# Side-chain changes in a nanobody against a Bacteroidales nucleotidyltransferase domain

The starting design is a nanobody modelled against a polymerase beta nucleotidyltransferase domain-containing protein from Bacteroidales. All structures and binding effects described here are computational predictions, with nothing measured.

Target: MYGLSDTVITDICSVFRSFPNIDKVLIFGSRAKGTYSEGSDIDLAAVGENITFNQLMDINIQIEDLGLLYKVDVVDYNKNVGTPIGEHIDRVGLLFYEKQ

Starting nanobody: QVQLVESGGGSVQAGGSLRLSCAASGKTSSIRARGWFRQAPGKEREGVAALLTRSGSTYYADSVKGRFTVSLDNAKNTVYLQMNSLKPEDTALYYCAAVGRKGRNSDDDELFDYWGQGTQVTVSA

The predicted pose of the binder on its target:
Amino acid sequence: MYGLSDTVITDICSVFRSFPNIDKVLIFGSRAKGTYSEGSDIDLAAVGENITFNQLMDINIQIEDLGLLYKVDVVDYNKNVGTPIGEHIDRVGLLFYEKQ
Amino acid sequence: QVQLVESGGGSVQAGGSLRLSCAASGKTSSIRARGWFRQAPGKEREGVAALLTRSGSTYYADSVKGRFTVSLDNAKNTVYLQMNSLKPEDTALYYCAAVGRKGRNSDDDELFDYWGQGTQVTVSA
């Protein structure tokens, strides 16, 4: 899905599960549009209440610790509403993770 | 252990620029991220900018985005904060901070393990 193995998706989602204030995560960029190549970045937008500077850093560090062969970038959706990135997410964003 | 020493603070008129430096020493190979925080009088300390060591990815608070740039000189073990278009509301004590090799798996909520003593930035109207 999105050109990613189930293992990659499962590992990334396990990071988000440890942050109960994150309600869902959207994938955007080339992997959401279907225009990706094999090495394309994984662009993610976290949707949640009061995502702090430290939490966003912690999420990105934990994802780097997975040792994936992809560059993963996680942004705060609410801080990007009304920007070019936010408009892109609104247009093409697909569900990647949802809190159960 | 890692030691962090800030420099470059001072007074400047609104619209001016300053560059802060933070030299790291000790077990610097263990540093996973470096960042800048600030605390104005009577306010809580807030994150300003940070850089991940492995990817080089940068993160900024909304209030400084487009005006401040964080960068790292690996050869000097020094992280910089270039502050342009300074405003009176940027007046604060600026701290350098670093994330070590300790995992998030501890019950400690504090992500940044190492802190400098701070350098004052004062922006006059």

Numbering runs sequentially along each chain, without an antibody scheme. The nanobody lies along the target helix spanning Phe53 to Asp65. Its framework Phe37 and CDR2 Ala50 cover the target's Phe53, while CDR2 Leu52 rests on the target's Met57, Asn60, Ile61 and Glu64. CDR3 reaches the target's Asn54 and Asp58, and CDR1 Arg32 forms a salt bridge with the target's Asp65. This design is the current lead as the changes begin.

## A33I + L52D + R104Q

This mutant comes out far behind in the prediction. Binder Ile33 gains packing on target Ile61, but Asp52 loses leucine's hold on the helix, and Gln104 gives up the salt bridge to target Asp58. A carboxylate probably suits the greasy Met57/Ile61 patch poorly, especially beside the target's Glu64, though the changes cannot be separated.

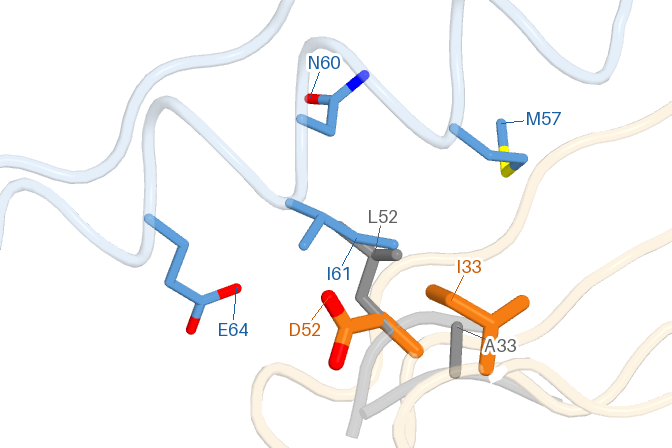
L52D and A33I beside target Met57, Asn60, Ile61 and Glu64, with old side chains gray, new ones orange and target residues blue. The close-ups each come from a single predicted structure, whose polar contacts are dashed; the discussion ignores those that don't recur across predictions.

## R32K + A33Q + S57N

The prediction puts this mutant behind the current lead. Binder Lys32 keeps the salt bridge to target Asp65, and CDR2 Asn57 reaches target Asp73. Gln33 now presses on target Met57 and Ile61, while binder Leu52 loses Met57, so the larger, polar side chain may be crowding a hydrophobic contact.

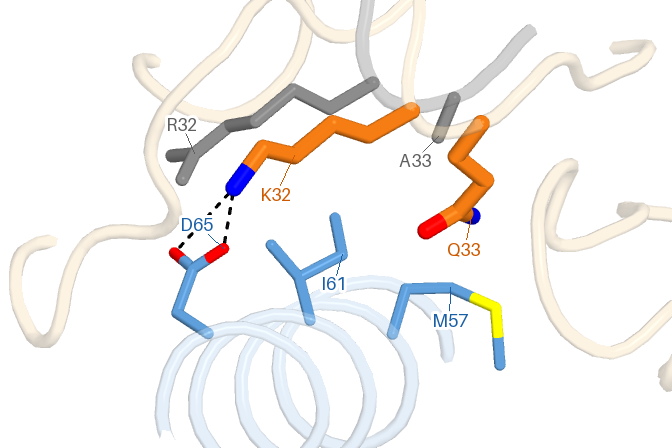
A33Q and R32K with target Met57, Ile61 and Asp65.

## R32W + L52R + R104V

These changes land far behind in the prediction. The model cannot place the nanobody reliably, so there are no new contacts to read. The mutant removes the binder arginines that paired with target Asp65 and Asp58 and puts a charge in place of Leu52, any of which could hurt.

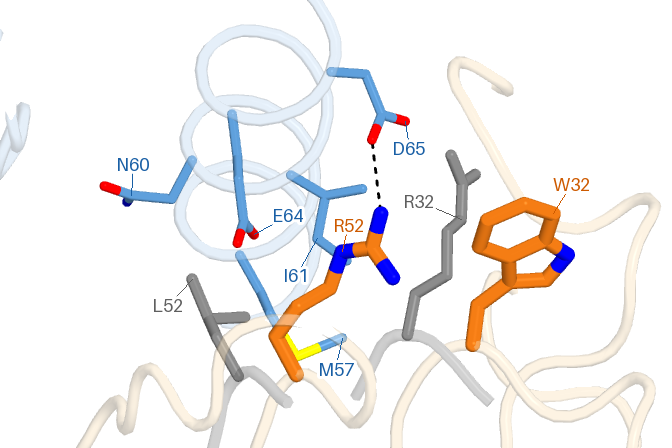
L52R and R32W near target Met57, Asn60, Ile61, Glu64 and Asp65.

## A33P + L52A + S57R

The predicted result is far behind the current lead, with no trustworthy binding orientation. Alanine at binder position 52 lacks most of the surface leucine laid against the helix, and proline could distort CDR1, but both explanations come from chemistry alone.

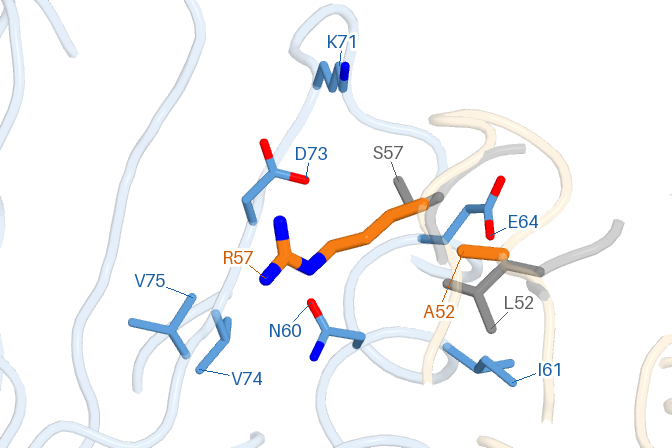
L52A and S57R near target Asn60, Ile61, Glu64, Lys71 and Asp73.

## L52I + S57N + F112W

This mutant comes out ahead in the prediction and becomes the current lead. Binder Ile52 keeps leucine's helix contacts. Where Ser57 only grazed target Lys71, Asn57 hydrogen-bonds to it and to the backbone of target Val72, whose strand borders the helix. In CDR3, Phe112 merely rested on target Asn54, whereas Trp112 hydrogen-bonds to it and packs on target Met57.

Tryptophan offers both a broad ring and an NH donor, a plausible match for that mixed surface. Still, no change earns the credit alone, and S57N has also appeared in a mutant that fell behind.

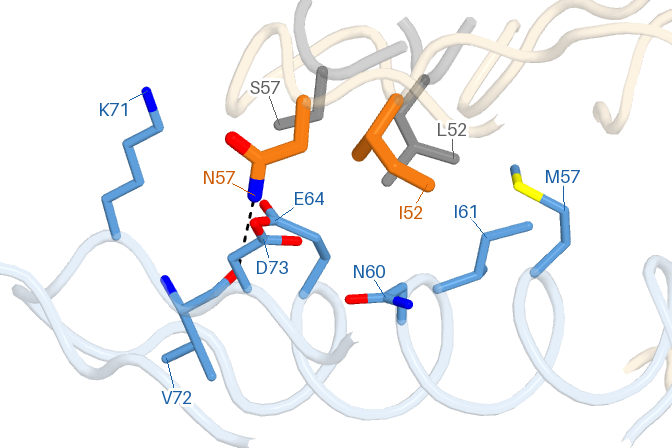
L52I and S57N with target Met57, Asn60, Ile61, Glu64, Lys71, Val72 and Asp73.

## Y59V + D107G + D108G

The prediction places this mutant ahead, and it takes over as the current lead. CDR2 Tyr59 had hydrogen-bonded to target Asn60 and Asp73. Val59 instead nestles against target Phe53, Leu56 and Met57, and binder Asn57 trades its bond to target Lys71 for one to Asn60.

Neither CDR3 aspartate had a lasting contact. The glycines brush the target, and binder Asp109 gains a hydrogen bond to target Asn54. Better hydrophobic fit may help, as may a more flexible, less acidic loop near target Asp58.

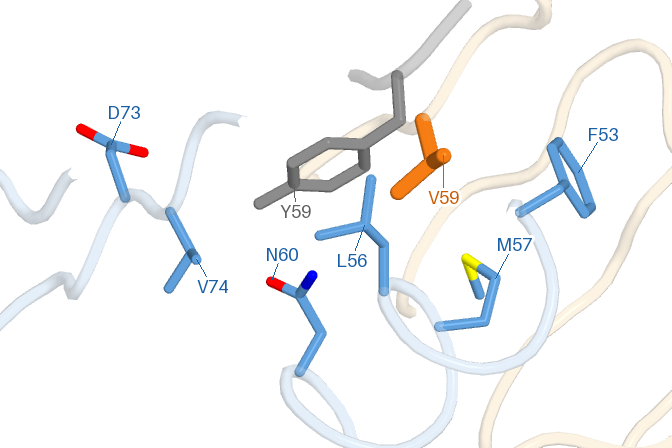
Y59V among target Phe53, Leu56, Met57, Asn60, Asp73 and Val74.

## S30N

S30N finishes about level in the prediction and is not kept. Neither serine nor asparagine at this CDR1 position holds a contact with the target.

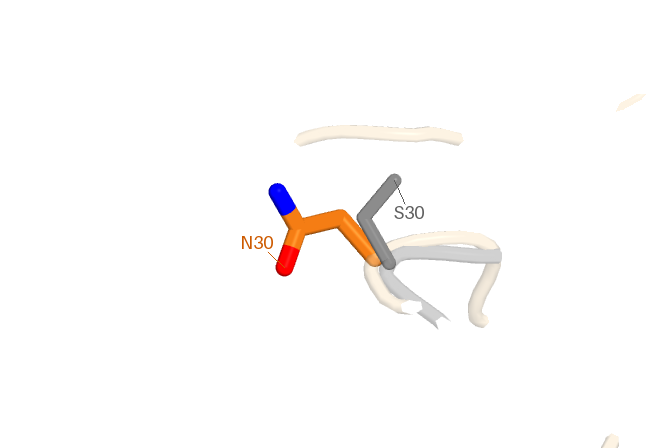
S30N, with no target residue close enough to draw.

## N57S + V59Y + D109N

This combination falls far behind in the prediction. Binder Ser57 loses the hydrogen bonds to target Asn60 and the Val72 backbone, and Asn109 loses the one to target Asn54. Tyr59 regains its bonds to target Asn60 and Asp73 but leaves Phe53. Those recovered bonds apparently cannot offset the combined losses.

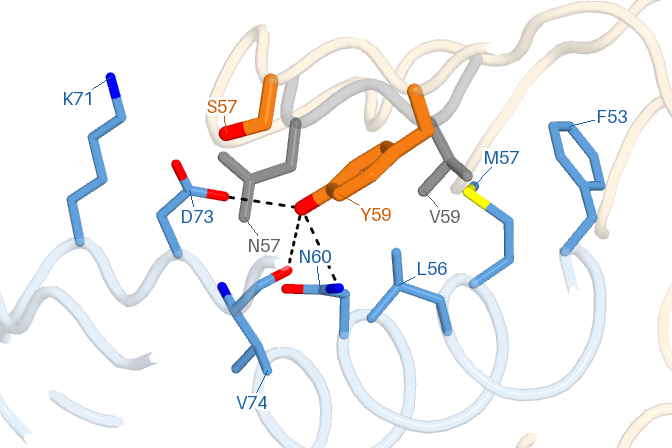
V59Y and N57S with target Phe53, Leu56, Met57, Asn60, Lys71 and Asp73.

## R101K

The prediction is essentially unchanged, so the current lead stays. This CDR3 swap preserves the positive charge, and neither side chain engages the target.

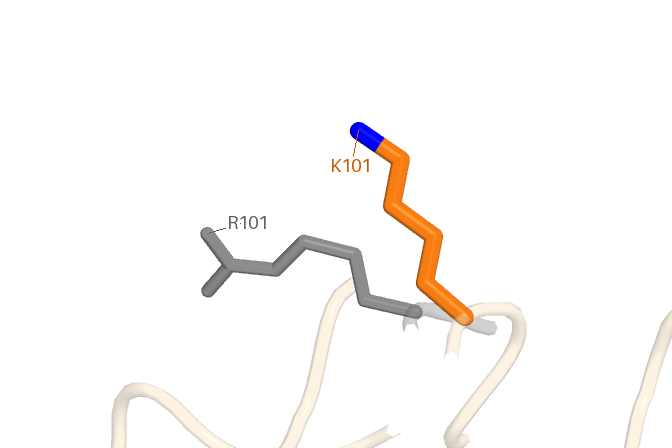
R101K, with no target residue within drawing range.

## A33F + G103F + S106N

Here the mutant ends up far behind in the prediction. Binder Phe33 packs on target Met57 and Ile61, which alanine only skimmed, while Phe103, like the glycine, finds no partner. The backbone hydrogen bond from position 106 to target Asp58 disappears, as does binder Asn57's bond to target Asn60. The added bulk may disturb how the loops sit.

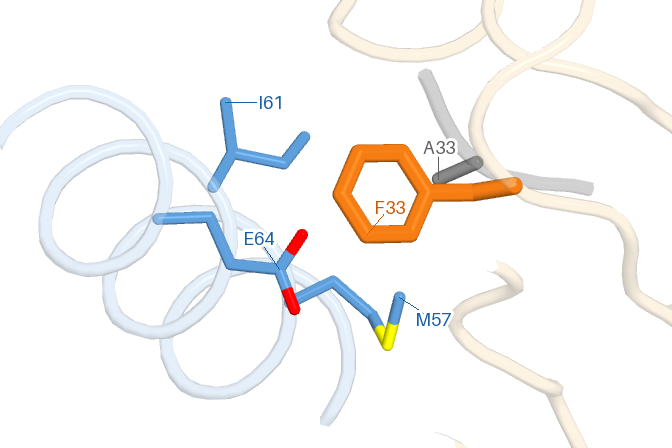
A33F next to target Met57, Ile61 and Glu64.

## L51W + R104F + W112D

This mutant trails the current lead in the prediction. Binder Asp112 loses tryptophan's hydrogen bond to target Asn54 and its packing on Met57, a likely cost. Phe104 leans on target Asp58, which arginine only grazes in the current lead, and CDR2 Trp51 makes no lasting contact. CDR2 gains backbone bonds to target Glu64, but binder Ser106 and Asp109 lose their hydrogen bonds.

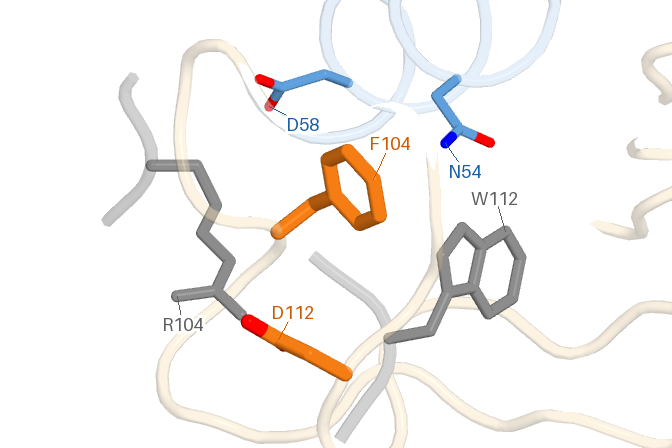
R104F and W112D near target Asn54 and Asp58, with the old binder laid onto the new pose.

## A33F + R104I + L111W

The prediction leaves this mutant far behind. CDR3 Trp111 covers the same target residues as leucine (Met57, Asp58 and Ile61), and Ile104 has no stable contact. Binder Phe33 also presses on Met57 and Ile61, while binder Ile52 loses both. The large rings may be displacing a side chain that already fitted.

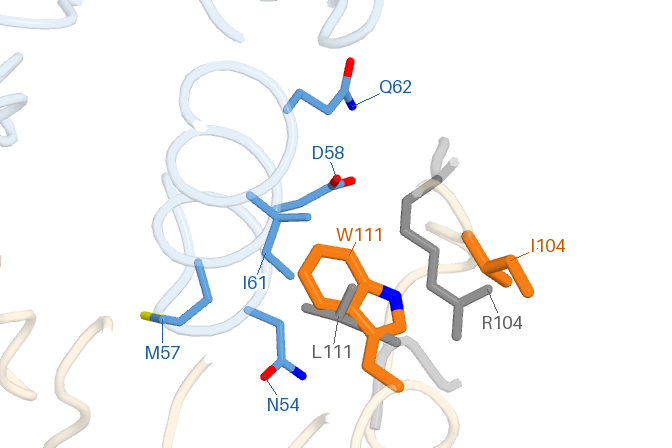
L111W and R104I with target Asn54, Met57, Asp58, Ile61 and Gln62.

## S106A

S106A comes out roughly even in the prediction and is set aside. Binder Ser106's backbone hydrogen bond to target Asp58 gives way to a light touch on Gln55 and Asp58. That bond therefore seems dispensable, and its loss probably does not explain the earlier setbacks by itself.

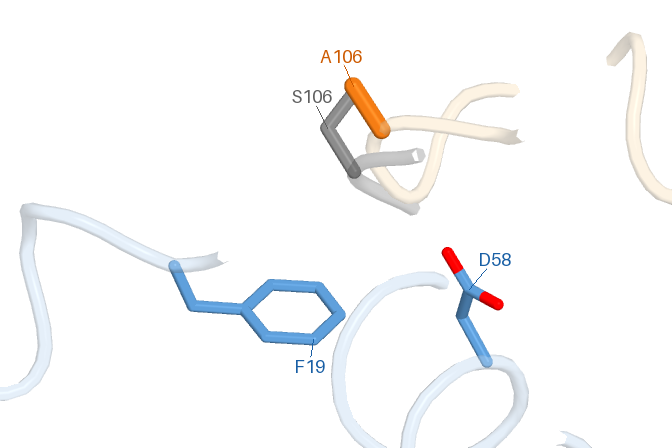
S106A near target Phe19 and Asp58.

## I52Y + G107E + D109T

These changes put the mutant far behind in the prediction. Binder Tyr52 stays on the helix and hydrogen-bonds to the backbone of target Met57, but binder Phe37 and Ala50 come off target Phe53. Thr109 loses the bond to target Asn54, and Glu107 only skims target Ser18. Tyrosine may be too large to let the rest of the surface settle, though the CDR3 changes could also be responsible.

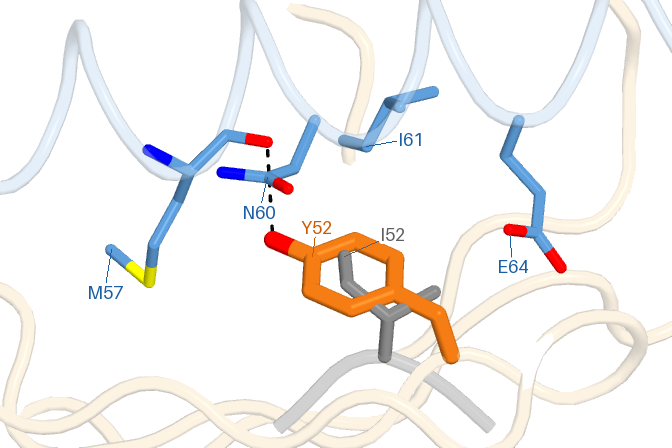
I52Y against target Met57, Asn60, Ile61 and Glu64.

## R32K + S106D + G107T

The prediction shows a near tie, and the current lead is retained. Binder Lys32 preserves the salt bridge to target Asp65. Asp106 and Thr107 lose touch with the target and binder Asp109 releases target Asn54, but binder Arg104 recovers its salt bridge with target Asp58, perhaps compensating.

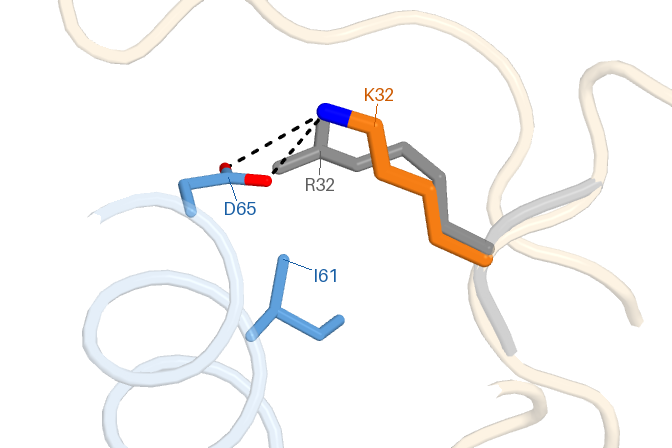
R32K with target Ile61 and Asp65.

## L51F

This mutant moves ahead in the prediction and becomes the current lead. Binder Leu51 hardly reached target Met57, and Phe51 has no lasting target contact at all. Elsewhere, binder Arg32 adds a salt bridge to target Glu64, framework Lys65 hydrogen-bonds to target Asn80, and binder Ile52 loses target Ile61. The gain belongs to this lone change but looks indirect, perhaps arising from how CDR2 packs against the nanobody's own core.

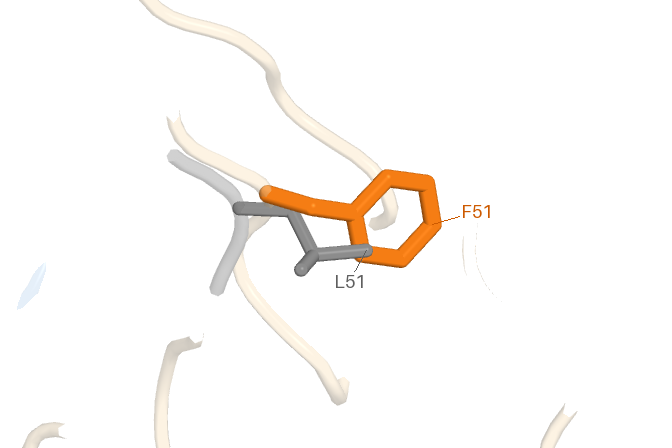
L51F, with no target residue near enough to show.

## A50L + V59Y + S106L

In the prediction, this mutant drops far behind. The nanobody shifts on the target: its Leu50 contacts Met57 and Ile61 where alanine covered Phe53 and Met57, and its Phe37 also leaves Phe53. Binder Tyr59 bonds to target Asn60 and Asp73 but loses Leu56 and Met57, and Leu106 loses the backbone bond to target Asp58. Larger side chains at 50 and 59 may not fit the original seating.

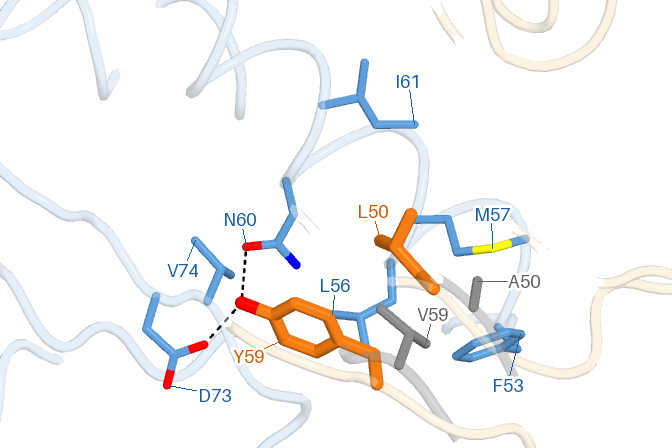
V59Y and A50L with target Phe53, Leu56, Met57, Asn60, Ile61 and Asp73.

## What this target wants from a binder

The best design carries L51F + L52I + S57N + Y59V + D107G + D108G + F112W. It comes out far ahead of the start in the prediction, with a confidently modelled interface.

Final nanobody: QVQLVESGGGSVQAGGSLRLSCAASGKTSSIRARGWFRQAPGKEREGVAAFITRSGNTVYADSVKGRFTVSLDNAKNTVYLQMNSLKPEDTALYYCAAVGRKGRNSGGDELWDYWGQGTQVTVSA

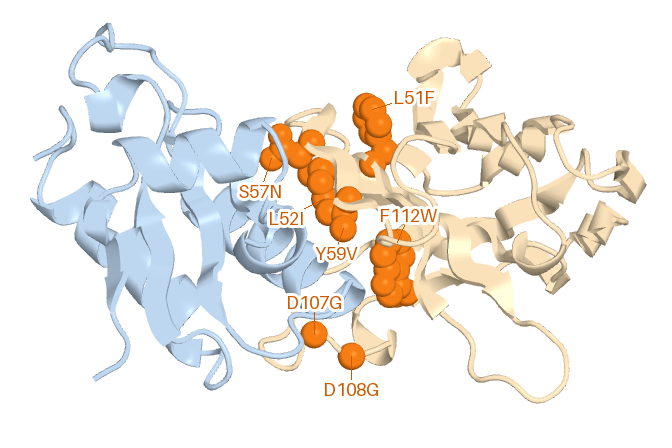
The final complex, with the target pale blue, the binder pale orange and side chains that differ from the start as orange spheres.

The predictions favor close hydrophobic cover of the target's Phe53, Leu56 and Met57. On the binder, that means Phe37, a small Ala50, a compact Val59, leucine or isoleucine at 52, and Leu111. Phenylalanine at 51 is favored too, although it stays off the target.

Around that patch, the predictions favor matched polar partners. Binder Asn57 bonds to target Asn60 and the Val72 backbone, and binder Trp112 and Asp109 bond to target Asn54. A positive side chain at binder position 32 meets target Asp65, with arginine also reaching Glu64 in the final design. Glycines at binder positions 107 and 108 accompany a close CDR3 approach to target Asp58, while positions 30, 101 and 106 tolerate the mild swaps tried alone.

The predictions argue against charged, tiny or aromatic residues at binder position 52, extra bulk at 33, 50 or 111, a return to tyrosine at 59, and aspartate at 112. These changes appear only in combinations, so each warning is an inference. Several of them add a contact while disrupting others, so judge a change by what it does to the whole modelled interface.